Designing a minibinder against an HPr family phosphocarrier protein

How can a binder cover greasy side chains while satisfying the charges around them? The HPr family phosphocarrier protein of Pygmaiobacter massiliensis poses this problem, with leucine and phenylalanine lying near arginines, lysines and a glutamate. All structures and binding effects here are model predictions, not experimental findings.

Target: MQQFSCTLADPEGLHARPAGKLVSLACSYASVIELHKAEKTANCRRLFALLSLCVRSGEPITFTAEGEDEEAAIAALRAFVLTLS

Starting binder, 94 residues: SNEKEKEEILELLEELLEEIEDLDEEKFKKAEEKFAKVLKIIKKVVADEEKLEKLDAQFLKEIEKLDKKGDEGGDLKIFKIMIKLLIKFVKQIN

Predicted complex (target, then binder):
């Protein structure tokens, strides 16, 4: 399992557009990618679940990736988060 | 119980749609919080994973359309479309 902790600089947080892009990214990897905010978790392949987390700008979050391509998935997530800043 | 929860969800969604017409930054933040609460209620009420997957696909499809057009309407327009899709979805639940 690989993980990556960050905060989102986008003043609107993980809103509909970046959430949709995150889903597309998660679907392109075989690993199970999850987003953790506090004690809540959402599978990143599920847009509905991601939006329910209501991730705000500046809130600490953690991505986890578990699977055969978990290292590539985490690298892609790091790059993805940089595009939101 | 399902009918009562359905009516509560529709009332919240219609409030959201009306609030979005008169946005400032503070109201947009509150609207997003209310939207997230509605999604949690819908997930709780709708025990049919297949219907939830179809809803996900509809949301993604609309987001992709706006991205491909290079639409400058931005996140408010997407948010409005998503609220309207949820209203339609909830009205179709039996």
């Amino acid at each position: 399992m690989q993980q990556f902790s960050c905060t989102l600089a986008d003043p609107e947080g993980l809103h509909a557009r970046p959430a949709g892009k995150l889903v597309s990214l998660a679907c392109s990897y075989a690993s199970v990618i999850e987003l953790h905010k506090a004690e809540k978790t959402a599978n990143c392949r599920r847009l509905f679940a991601l939006l329910s987390l209501c991730v705000r700008s500046g809130e600490p979050i953690t991505f986890t990736a578990e699977g055969e391509d978990e290292e590539a998935a985490i690298a892609a997530l790091r790059a993805f988060v940089l595009t939101l800043s | 119980s399902n009918e009562k929860e359905k009516e509560e969800i529709l009332e919240l969604l219609e409030e959201l749609l009306e609030e979005i017409e008169d946005l400032d930054e503070e109201k947009f933040k509150k609207a997003e919080e209310k939207f997230a609460k509605v999604l949690k209620i819908i997930k709780k009420v709708v025990a049919d994973e297949e219907k939830l997957e179809k809803l996900d696909a509809q949301f993604l499809k609309e987001i992709e359309k706006l991205d491909k057009k290079g639409d400058e309407g931005g996140d408010l327009k997407i948010f409005k479309i998503m609220i309207k899709l949820l209203i339609k979805f909830v009205k179709q639940i039996n």

Each step makes two swaps in the baseline, the best binder so far, so their separate effects usually remain uncertain.

What does F28L+E32N do? On binder helix 2, F28 has no steady contact, while E32 forms a salt bridge with target R56.

Result: The pair scores above the start and becomes the baseline. L28 rests against target E12, N32 gives up the bridge, and binder D56 gains a hydrogen bond to the backbone of target L47. Removing a negative charge near target E12 may help.

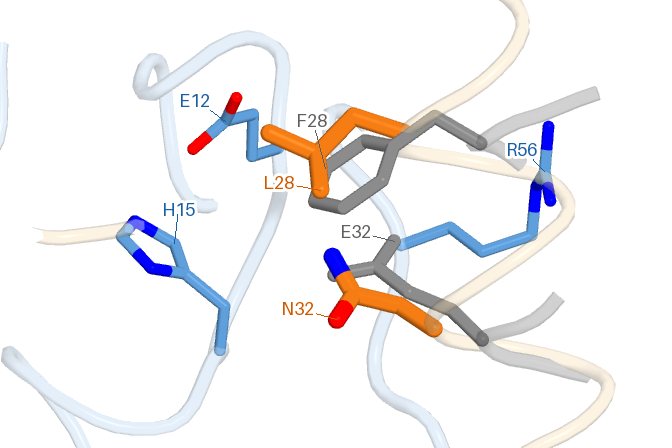
E32N and F28L beside target E12, H15 and R56, with old side chains gray, new ones orange and target residues blue. Dashes in these pictures mark polar contacts in a single prediction; the text goes by what most predictions agree on, which may be fewer bonds.

How does branching fare in L28I+A36V? L28 lies against target E12, and A36 against target C54.

Result: It scores below the baseline. V36 adds contact with target S52, but I28 only grazes E12, and binder L60 loses target L47. Branching near the backbone may fit poorly at either position.

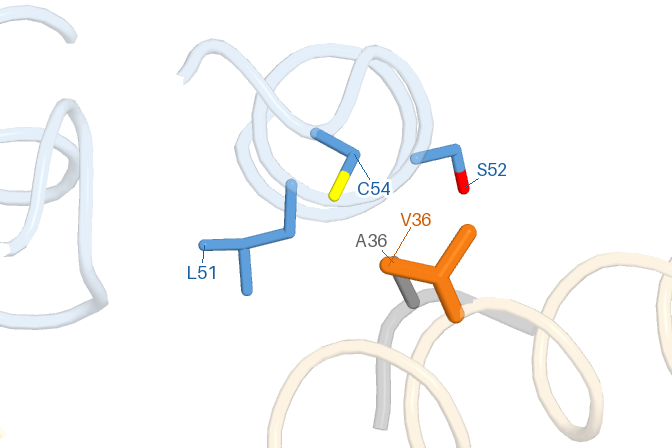
A36V with target L51, S52 and C54.

What about trimming with K43G+I78V? K43 has no steady partner, and I78, on helix 4, began against target R17.

Result: The two designs score level, and the baseline stays. G43 brushes target F48 and V78 brushes target A16. Binder I63 gains contact with A16 and R17, perhaps compensating.

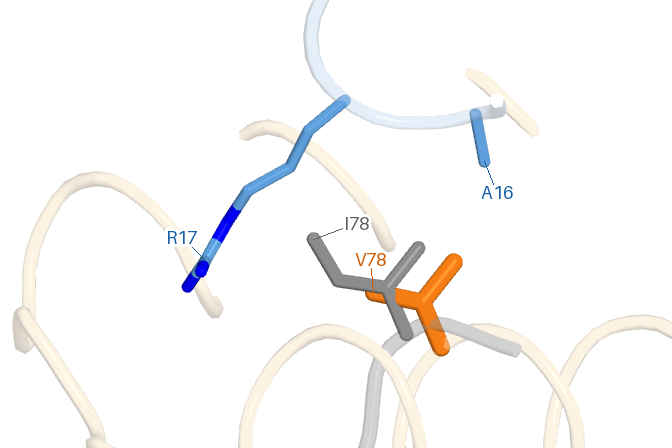
I78V with target A16 and R17.

What follows from K40Y+I63M? Binder K40 touches target S52 near the target's own K40; I63, on helix 3, skims target A16, G20 and L47.

Result: Nothing much changes, so neither swap is kept. M63 settles against G20, while Y40 sheds the charge but hardly reaches S52. Gains and losses may cancel.

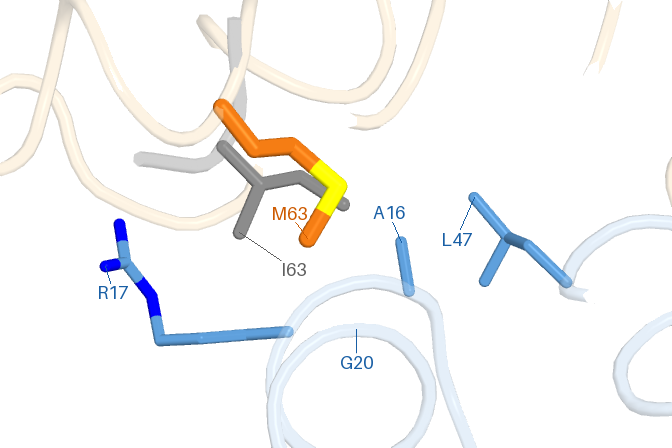
I63M with target A16, R17, G20 and L47.

How does helix 2 respond to K29P+V38I? K29 just reaches target P11, and V38 has no steady contact.

Result: This variant scores above the baseline and replaces it. P29 lies against target E12, I38 stays off the interface, and binder I63 closes on target A16. Proline often suits a helix's first turn and may steady this one.

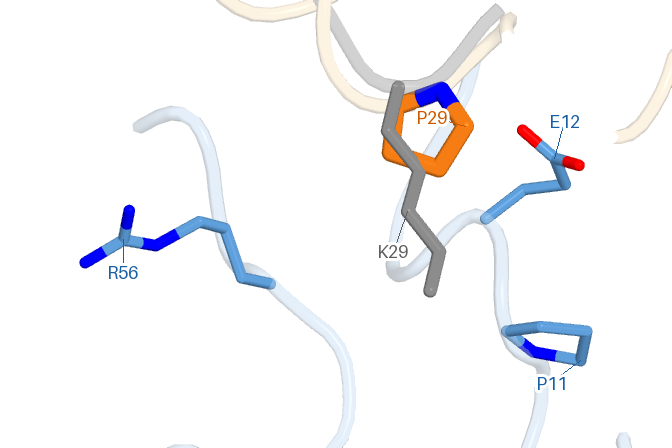
K29P with target P11, E12 and R56.

What happens with L39V+D56Y? L39 touches target F48 and L51. D56, on helix 3, sits against target L47 and F48 and hydrogen-bonds to both backbones.

Result: The score falls far below the baseline, and the model cannot place the binder reliably. Tyrosine probably cannot replace a compact carboxylate accepting backbone hydrogen bonds, though shortening L39 may also cost.

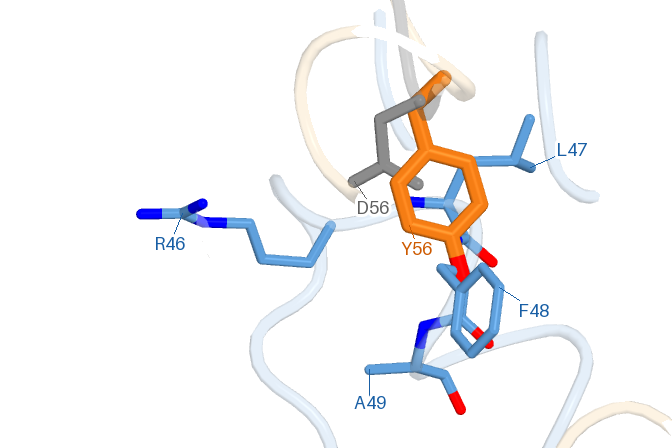
D56Y, laid onto the earlier design's pose, with target R46, L47, F48 and A49.

And L28N+D75Y? L28 contacts target E12, while D75, on helix 4, contacts target H15.

Result: Together they score below the baseline. N28 makes a backbone hydrogen bond with E12, and Y75 still meets H15. Losing leucine's nonpolar surface or aspartate's charge could outweigh the new bond.

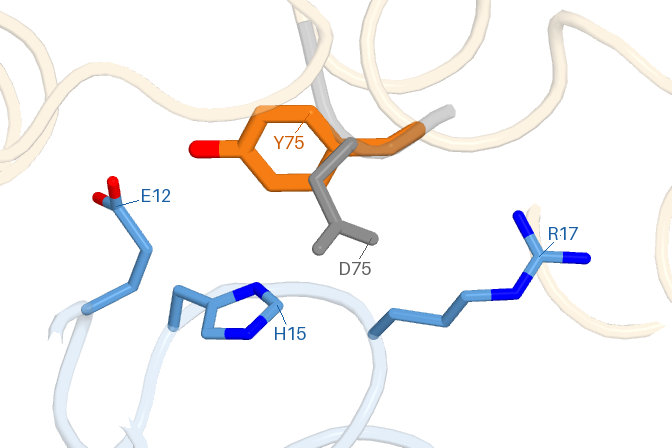
D75Y with target E12, H15 and R17.

Where does E25K+L52I lead? E25 grazes target E12, and L52, on helix 3, leans on target F48.

Result: A score above the baseline carries both swaps forward. I52 keeps F48, and K25 has no steady partner. Binder D71 gains a backbone hydrogen bond with target R17, while D75 leaves target H15. Less negative charge near E12 may again help.

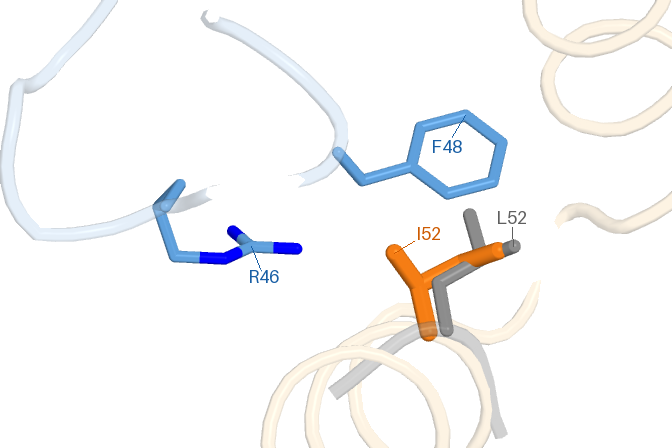
L52I with target R46 and F48.

What comes of E7K+M82N? E7, on helix 1, is off the interface; M82, on helix 4, touches target A16.

Result: The variant scores below the baseline. K7 finds no partner, N82 scarcely reaches A16, and binder D71 loses its bond to target R17. A polar amide may suit this nonpolar spot poorly.

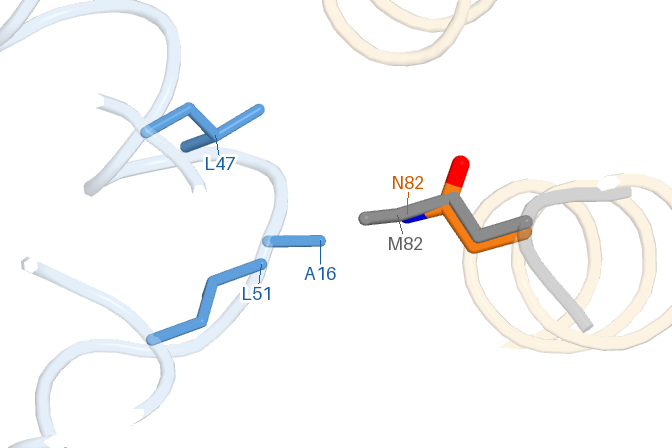
M82N with target A16, L47 and L51.

What do two glutamines do in K40Q+G74Q? Binder K40 still touches target S52 near target K40, and G74 skims target R17.

Result: They score far above the baseline and are kept. Q40 hydrogen-bonds to the S52 backbone, while Q74 only brushes R17. Binder N32 gains a hydrogen bond to target E12 and D67 packs against R17, though binder E49 loses its salt bridge to target R46. Q40 plausibly removes repulsion while adding a bond that tyrosine did not make; Q74 may stabilize its helix.

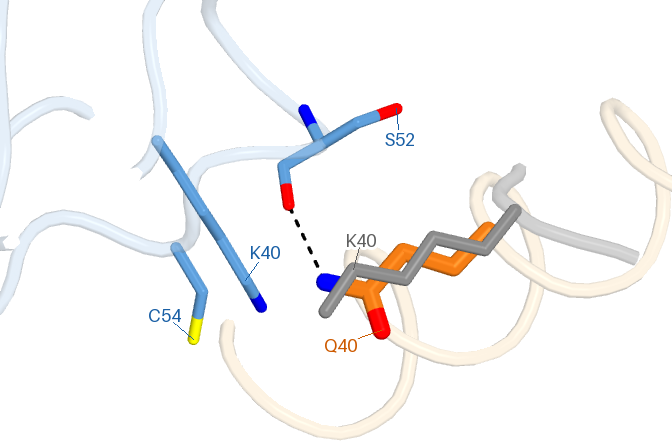
K40Q with target K40, S52 and C54.

How about N32M+I63M? N32 hydrogen-bonds to target E12, and I63 rests on target A16.

Result: This pair lands far below the baseline. M32 meets target H15, and M63 covers A16 and L47. Since I63M appeared earlier in a neutral pair, suspicion falls on losing the N32 bond.

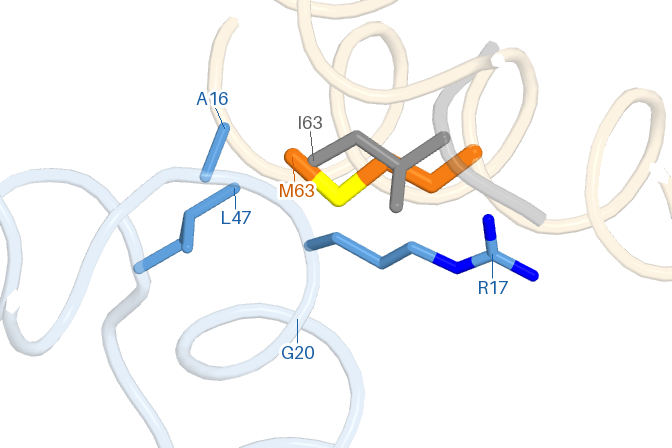
I63M with target A16, R17, G20 and L47.

What does L28V+D56E change? L28 lies against target E12, and D56 binds the backbone of target L47 and F48.

Result: It scores below the baseline. V28 still touches E12, and E56 keeps both bonds while adding a salt bridge to target R46. However, binder N32 loses its E12 bond, and E33 and A36 leave target C54. Either swap may shift helix 2.

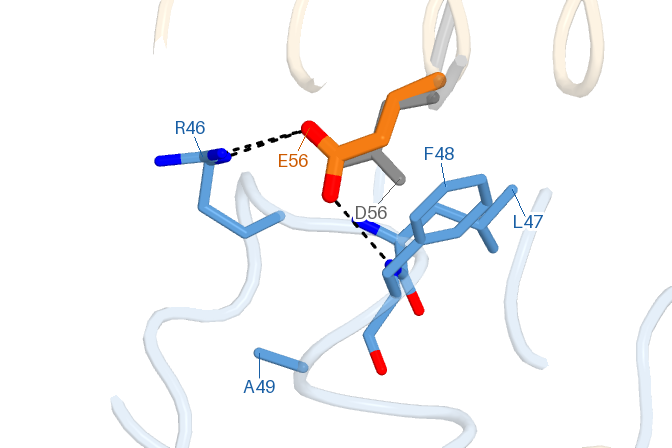
D56E with target R46, L47, F48 and A49.

What of K43A+M82L? K43 now touches target F48, and M82 touches target A16.

Result: The score is about even, leaving the baseline in place. A43 retains F48, while L82 only skims A16. Both positions seem to tolerate these nonpolar replacements.

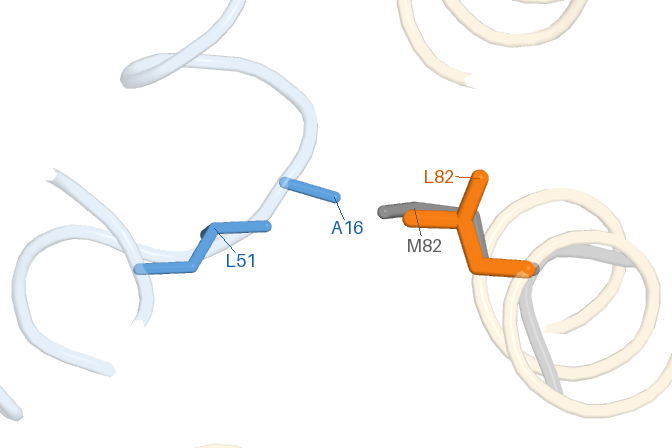
M82L with target A16 and L51.

What happens under D56W+D71W? D56 bonds to the backbone of target L47 and F48; D71, in a loop, has a backbone hydrogen bond with target R17.

Result: The design scores far below the baseline, with no dependable predicted arrangement. Tryptophan cannot supply aspartate's hydrogen-bond acceptors, a likely problem at 56, although W71 may contribute.

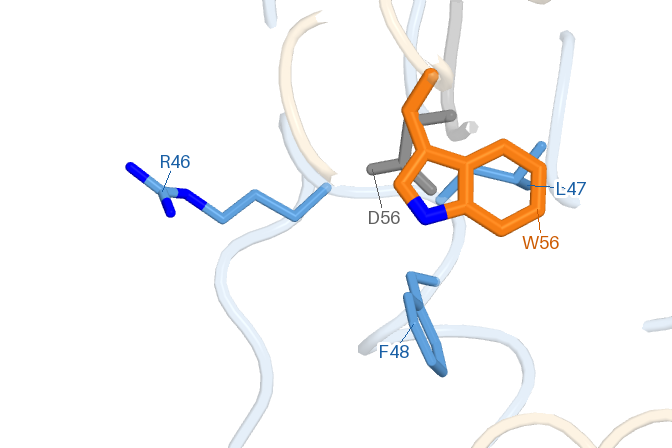
D56W with target R46, L47 and F48.

How does L60Y+I78A fare? L60, on helix 3, contacts target V23 and L47, while I78 brushes target A16 and R17.

Result: Its score is far below the baseline. Y60 keeps V23 and hydrogen-bonds to target S24 but leaves L47; A78 still brushes its neighbors. Binder N32 loses its E12 bond, and I42 loses target F48. The ring may displace the binder, or alanine may leave a cavity.

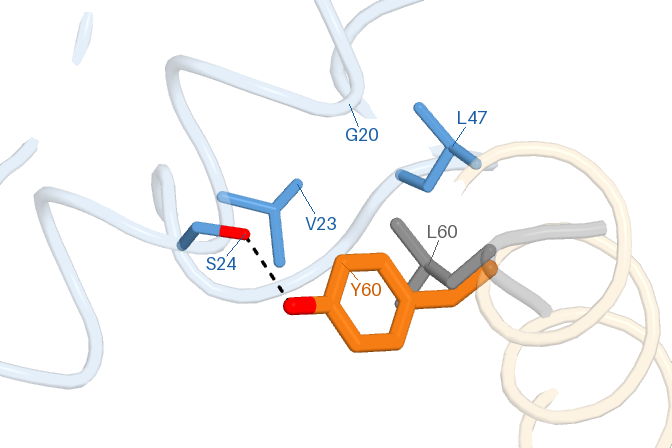
L60Y with target G20, V23, S24 and L47.

What results from L28Y+I63R? L28 meets target E12, and I63 meets target A16.

Result: Far below the baseline is where this pair scores. Y28 keeps E12, but R63 lies against target R17. Binder D67 loses its salt bridge to R17, and N32 its E12 bond. Placing arginine beside arginine is a plausible cause.

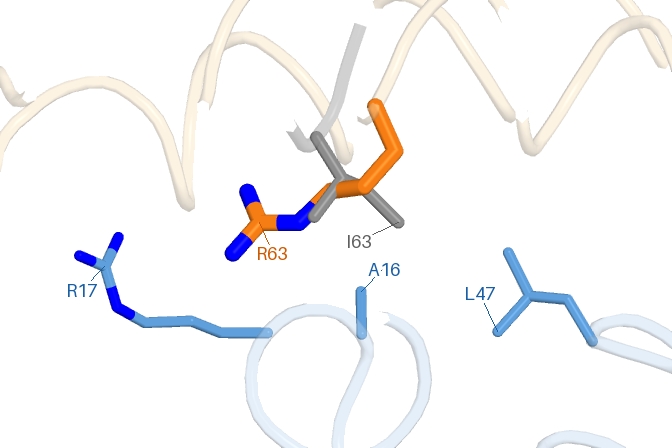
I63R with target A16, R17 and L47.

And D56I+D71M? D56 hydrogen-bonds to the backbone of target L47 and F48, and D71 has its backbone bond with target R17.

Result: The swaps score far below the baseline, and no reliable complex emerges. Isoleucine is smaller than the aromatics tried at 56, suggesting that the missing carboxylate matters beyond bulk, though M71 remains a possible contributor.

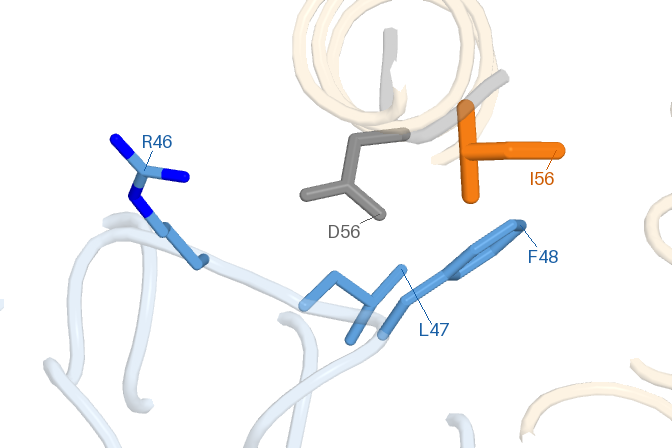
D56I with target R46, L47 and F48.

The best design carries E25K+F28L+K29P+E32N+V38I+K40Q+L52I+G74Q. It scores far above the start, with a confidently predicted interface.

Final binder: SNEKEKEEILELLEELLEEIEDLDKEKLPKANEKFAKILQIIKKVVADEEKIEKLDAQFLKEIEKLDKKGDEGQDLKIFKIMIKLLIKFVKQIN

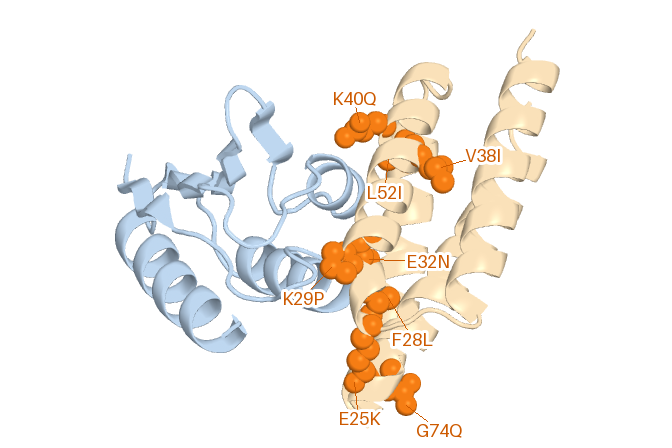
The final complex, target pale blue and binder pale orange, with side chains that differ from the start as orange spheres.

What does this target want? The predictions favor aspartate at binder 56, bonding to the backbone of target L47 and F48. Only variants with a carboxylate there keep a reliable placement. Around it, nonpolar binder L39, I42, I52 and L55 cover F48, F59 and L60 cover L47, and I63 and M82 meet target A16.

At the edges, the predictions favor neutral amides: binder N32 for target E12, and Q40 for the backbone of target S52. Binder L28 and P29 also rest on E12, and small A36 on target C54. Acidic binder residues answer the arginines, E33 pairing with target R56, E53 with R46, and D67 and D75 with R17.

The predictions argue against like charges beside target E12, K40 or R17, aromatics at binder 56 or 60, and a polar residue at 82. Above all, they warn against extra contacts bought at the expense of existing hydrogen bonds.